A tyrosine on a β-strand of the target, a bacterial VOC domain-containing protein, lay at the centre of this site, surrounded by hydrophobic side chains from an 83-residue minibinder. All structures and binding effects described here were computed, and none was measured.

Target sequence: MSETTKPNPVTPYLSVRNGIEAISFYEQAFGAEEAERYEFEGKLGHAALRINGGVIFMADEFPEHEAMTGNVAPPTLGDRTTFTISLQVDDADAWHQRAVEAGCTSIRDVTEEFFGRHGKVRDPYGHVWSLVTMKAKA

Starting binder: GPKFRVEPLGFYLKDNGEHLDILFEAEIDDDISDSDLGFIAFTAFIDFILANRYPVNAKRVRMTVRVVESGRSATVDIKVRRR

That tyrosine, target Y38, was met by F42, F45, I46 and I49 from the binder's helix, V56 from a loop and V80 from the fourth strand. Earlier in the helix, binder F39 sat among target F40, F62, H65, M68 and T69. In each round a script mutated the best binder so far, called the reference, and the result was compared with it.

Round 1 changed F to L at position 39 and F to R at position 42, both in the helix, and the design ranked worse. L39 kept target H65 and M68 but lost F40, F62 and T69. R42 lay against target F40 and F62, giving up Y38 and G45, and the binder shifted on the target. Removing two aromatic rings probably loosened the fit, though their shares could not be separated.

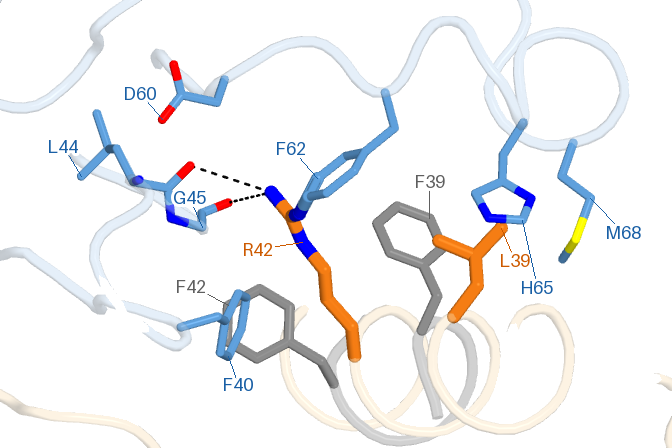
F to L at position 39 and F to R at position 42 near target F40, F62, H65 and M68, with old side chains gray, new ones orange and target residues blue. Here and below, any dashes link polar atoms that lie close in one sampled model; a bond that most other predictions lack is treated as absent in the text.

Round 2, K to I at position 14 in the first strand, was predicted to be beneficial and became the reference. Neither residue made a lasting contact with the target. Elsewhere, binder K79 and R81 gained backbone hydrogen bonds to target E39 and R37, while binder F42 lost target Y38. Isoleucine favors β-structure and may have steadied the binder's sheet for pairing with the target strand, an indirect effect.

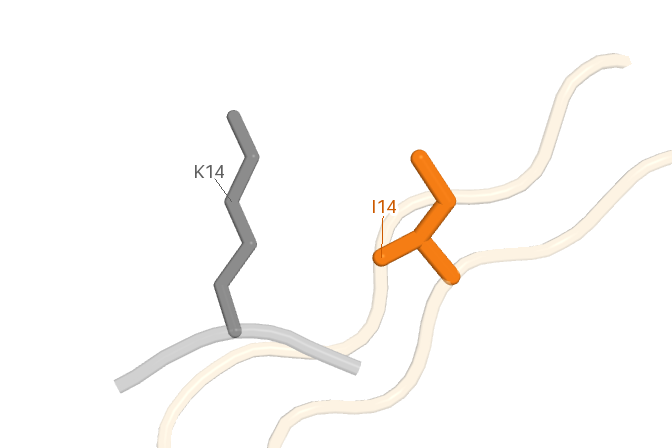
K to I at position 14, with the old binder laid onto the new pose and no target residue close enough to draw.

Round 3 changed D to N at position 36 in the helix, which was predicted to be neutral, so the reference stayed. Like the aspartate, the asparagine hydrogen-bonded to target H65 and rested against M68. The negative charge therefore seemed unnecessary for these contacts.

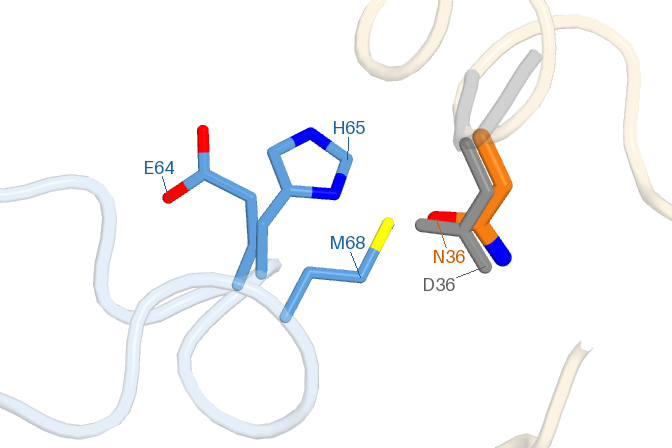
D to N at position 36, beside target E64, H65 and M68.

Round 4 combined F to S at position 39 with F to L at position 45, for a large predicted loss. S39 hydrogen-bonded to target H65 and the E64 backbone but no longer reached F40, F62 or T69. Further along the helix, L45 lost target Y38. The binder moved, and its D36 came away from the target. The new polar bonds apparently could not make up for the aromatic packing removed at the two positions.

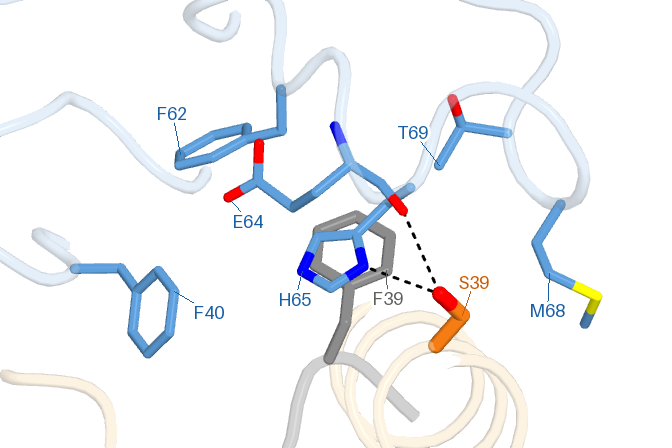
F to S at position 39, among target F40, F62, E64, H65, M68 and T69.

In round 5, G to R at position 38 and D to S at position 47 raised predicted affinity, and both helix mutations were carried forward. The glycine had only grazed target F40, whereas R38 formed a salt bridge with E41 in a target loop. Binder S35 also gained a hydrogen bond to target H65. Position 47 had no stable contact in either form, making the salt bridge the more obvious explanation, though it was not tested alone.

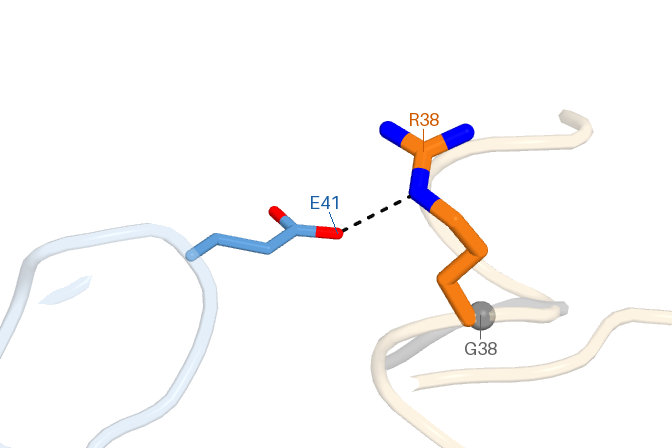
G to R at position 38, with target E41.

Round 6, L to K at position 50 in the helix, left predicted affinity about the same and was not kept. The leucine had touched target H46 and F57. The lysine lost F57 but stayed against H46 and hydrogen-bonded to it, while binder I49 gained contact with target Y38. Lysine's long aliphatic stem may have stood in for part of the leucine.

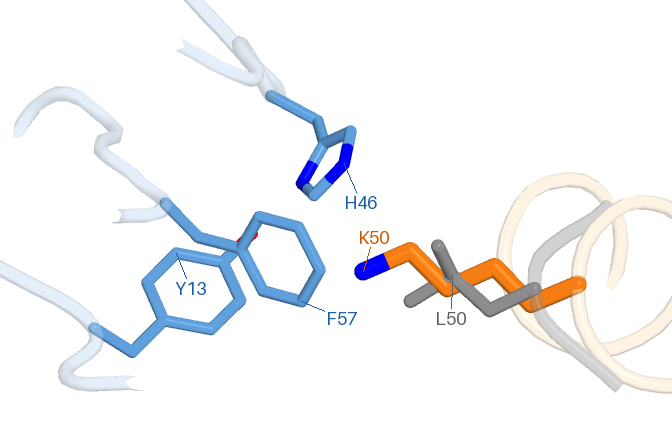
L to K at position 50, near target Y13, H46 and F57.

Round 7 changed I to T at position 46, and predicted affinity fell. From the helix, the isoleucine had pressed against target Y38 and H46, which the threonine only brushed. Contacts from binder L50 to target H46 and from binder R82 to target E36 also disappeared. A shorter, more polar side chain seemed a poor match for these two target rings.

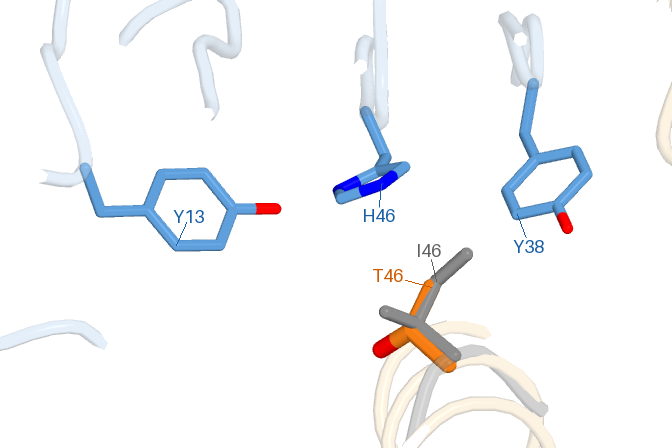
I to T at position 46, near target Y13, Y38 and H46.

Round 8 paired F to Y at position 42 with I to V at position 49 and was predicted to be deleterious. Y42 kept target F40 and G45 and added hydrogen bonds to the backbone of G45 and H46. Position 49 only skimmed target Y38 before and after. The contacts did not explain the loss, though burying a hydroxyl can cost more than its hydrogen bonds return.

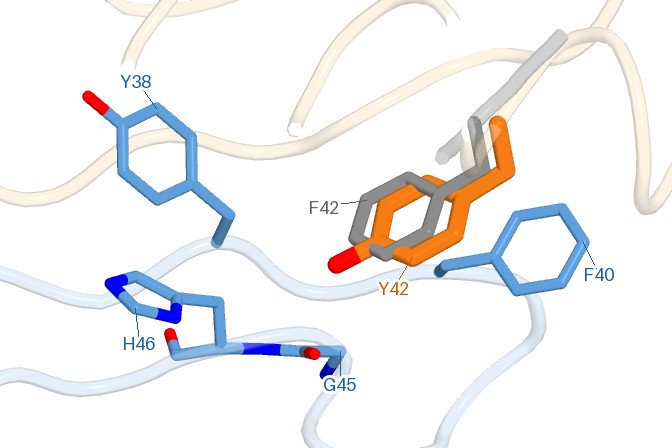
F to Y at position 42, with target Y38, F40, G45 and H46.

Round 9, F to L at position 39 with R to D at position 81, ranked worse. L39 lost target F62 and T69. On the fourth strand, D81 kept its backbone bond to target R37, but a salt bridge with target E34 gave way to two neighboring negative charges. Binder K79 also lost its hold on target E39. Reduced packing and charge repulsion could each have contributed.

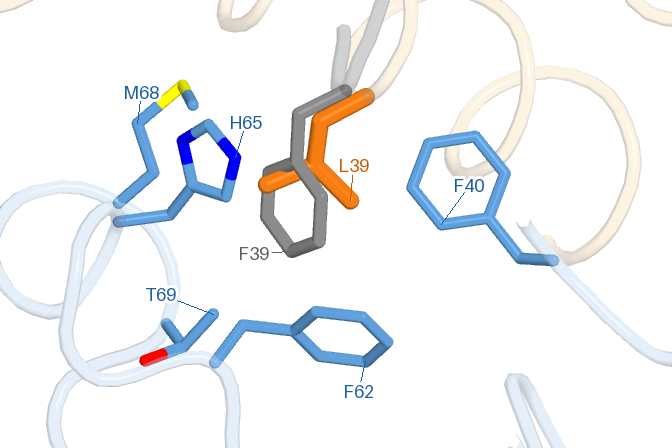
F to L at position 39, among target F40, F62, H65, M68 and T69.

Round 10 changed L to N at position 50 and R to D at position 81, and predicted affinity was lower. N50 made only glancing contact with target E36 and H46, where the leucine had covered H46 and F57. D81 again faced target E34, and binder K79 and V80 lost target E39 and Y38, respectively. The repeated disruption suggested that an acid was ill suited to this glutamate-rich target strand, although N50 may have shared the blame.

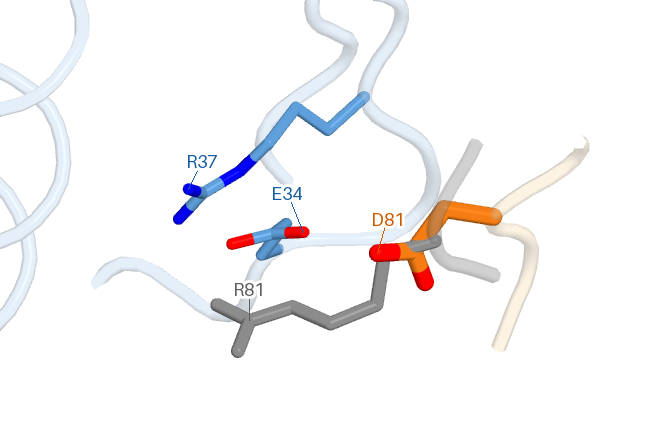
R to D at position 81, with target E34 and R37.

Round 11 changed I to A at position 22 in the second strand and P to E at position 55 in a loop, a predicted gain that made this design the reference. Neither position held a steady contact with the target before or after. The only new contact was between binder I49 and target Y38. A small adjustment within the binder was possible, but the contacts offered little explanation and singled out neither mutation.

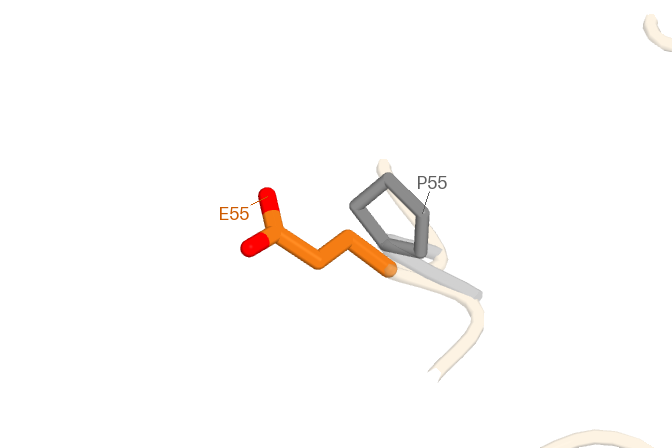
P to E at position 55, with no target residue near enough to draw.

Round 12, F to Y at position 42 with R to M at position 81, ranked far worse. Y42 hydrogen-bonded to the backbone of target H46 but lost the contact with target Y38 that the phenylalanine made in this reference. M81 retained its backbone bond and packing with target R37 but could not form the salt bridge to E34, and binder R82 stopped packing against target E36. Removing the like-charge pairing with R37 evidently did not offset these changes.

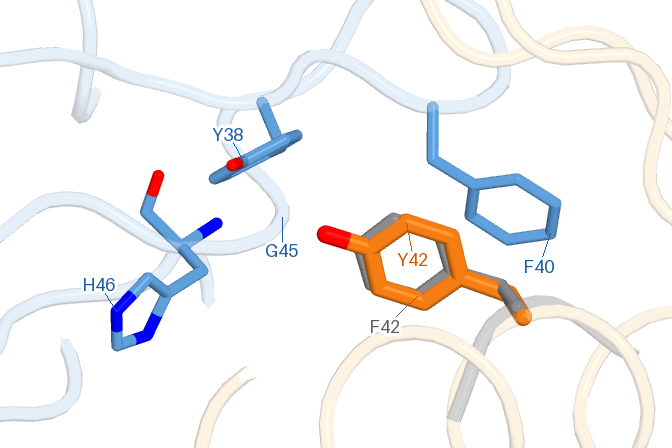
F to Y at position 42, beside target Y38, F40, G45 and H46.

In round 13, F to P at position 42 was predicted to be deleterious. The proline touched target F40 but not Y38 or G45, and binder S35 lost its hydrogen bond to target H65. Proline lacks the reach of a phenyl ring and tends to distort a helix, and either property could have caused the loss.

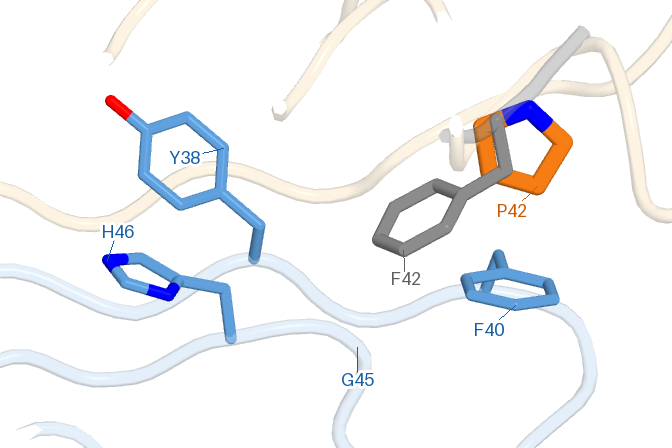
F to P at position 42, with target Y38, F40, G45 and H46.

Round 14 changed I to L at position 40 and R to K at position 83, a pair that was predicted to be neutral and was not adopted. In the helix, L40 lost target M68 and S35 lost its bond to target H65. At the binder's C-terminus, K83 preserved the backbone bond to target A35 and added packing against E34. These changes were either minor or cancelled each other.

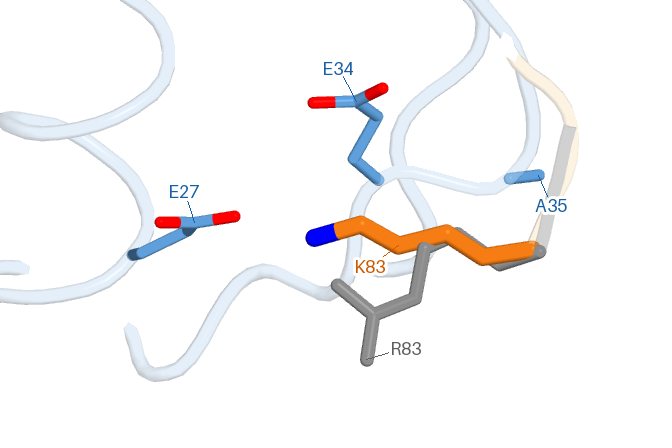
R to K at position 83, near target E27, E34 and A35.

Round 15 changed V to G at position 80 and R to F at position 82, and predicted affinity fell sharply. G80 had no side chain to set against target Y38. F82 gave up the salt bridge and packing with target E36 and scarcely reached Y38. Both losses probably mattered, and glycine's flexibility may also have weakened the fourth strand.

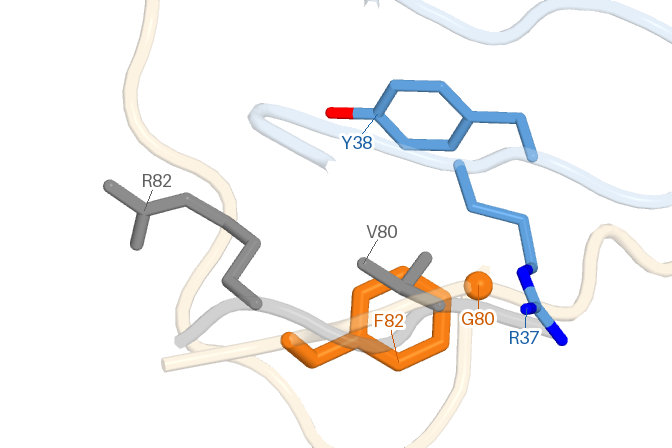
V to G at position 80 and R to F at position 82 near target R37 and Y38, with the old binder laid onto the new pose.

Round 16, F to R at position 45 with R to N at position 81, ranked far worse. The binder could not be placed reliably, so no new contacts could be read. In the reference, F45 had lain against target Y38 and R81 had bridged to target E34. Disturbing the helix and strand contacts together was a plausible but uncertain cause.

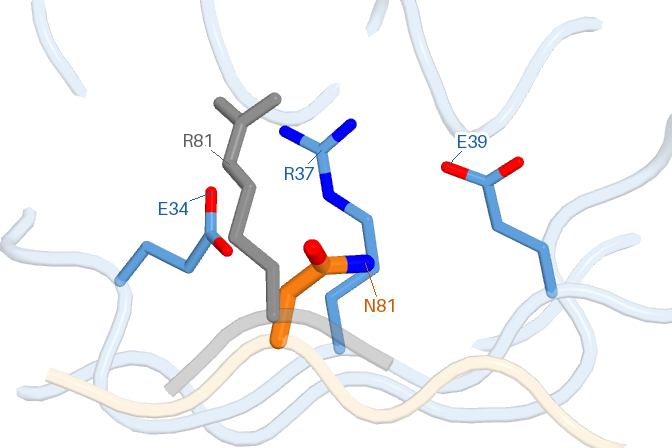
R to N at position 81, with target E34, R37 and E39.

Round 17 combined F to L at position 4 with F to H at position 45 and gave a large predicted loss. L4, in a loop, still touched target M68, and H45 still touched target Y38, but binder I49 and V56 both lost that tyrosine. The smaller, more polar histidine may have loosened the hydrophobic cluster around it, although an effect of position 4 could not be excluded.

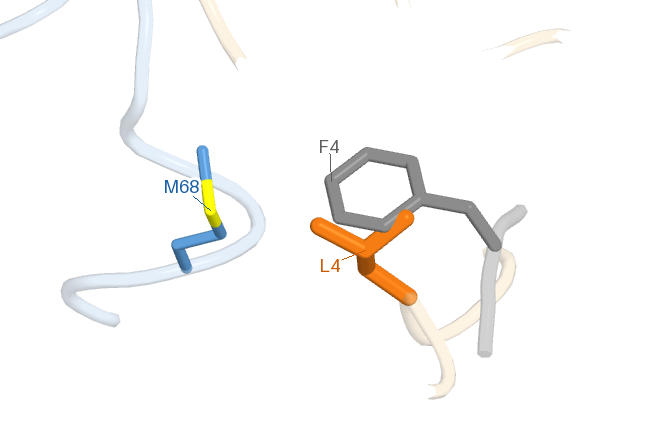
F to L at position 4, beside target M68.

With F to R at position 42 and R to K at position 81, round 18 had lower predicted affinity. R42 kept target F40 and hydrogen-bonded to the G45 backbone but lost Y38. K81 stayed against target R37 yet made no salt bridge to E34, and binder R82 lost its packing against target E36. Positive charge alone did not preserve the bridge, perhaps because lysine is shorter than arginine.

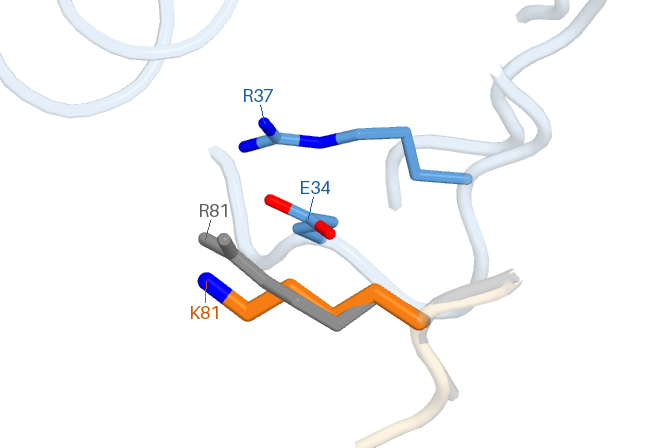
R to K at position 81, with target E34 and R37.

Round 19 changed F to V at position 39 and L to D at position 50, and was predicted to be strongly deleterious. V39 fell short of target F62 and T69, D50 lost target H46 and F57, and binder F4 left target M68. Binder R38 gained packing against target F40 and E41, which apparently did not compensate for the hydrophobic contact lost toward both ends of the helix.

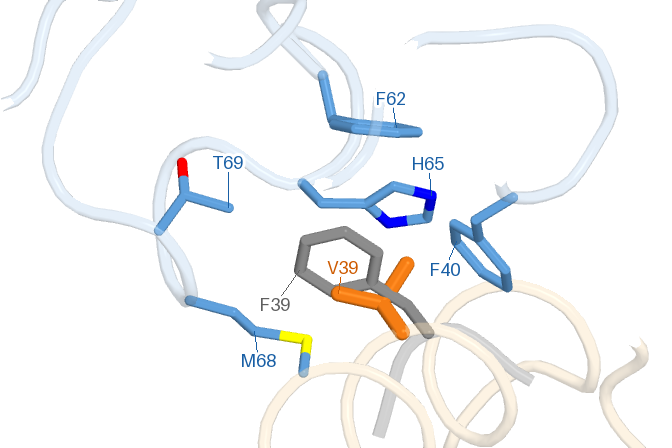
F to V at position 39, among target F40, F62, H65, M68 and T69.

The best design overall was the reference set in round 11, which ranked far better than the start and had a confidently predicted interface. It carried K to I at position 14, I to A at position 22, G to R at position 38, D to S at position 47 and P to E at position 55.

Final binder: GPKFRVEPLGFYLIDNGEHLDALFEAEIDDDISDSDLRFIAFTAFISFILANRYEVNAKRVRMTVRVVESGRSATVDIKVRRR

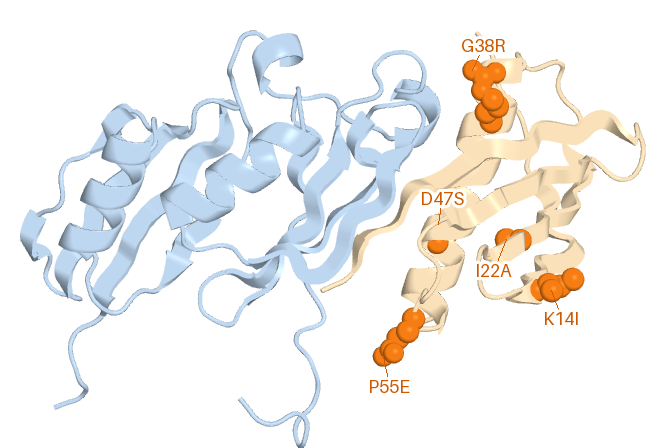
The whole final complex, with the target pale blue, the binder pale orange and the side chains that differ from the start as orange spheres.

For this target, the predictions favored a hydrophobic helix face beside a basic strand. On the helix, that meant phenylalanine at position 39 to span target F40, F62, H65, M68 and T69, and phenylalanines at 42 and 45 with isoleucine at 46 around target Y38. Single mutations supported positions 42 and 46, while the evidence for 39 and 45 came from pairs. Arginine at position 38 complemented target E41.

On the strand, the predictions favored backbone pairing with target A35, R37 and E39, valine at position 80 against target Y38, and arginines at 81 and 82 facing target E34 and E36, with the side-chain preferences again inferred from paired mutations. Asparagine at 36, lysine at 50, and leucine at 40 together with lysine at 83 were tolerated, and some gains came from positions with no direct contact. The predictions disfavored designs that shrank the central hydrophobic residues or made them polar, even when hydrogen bonds were gained, as well as those with a short polar residue at 50 or without the arginines that faced the target strand's glutamates.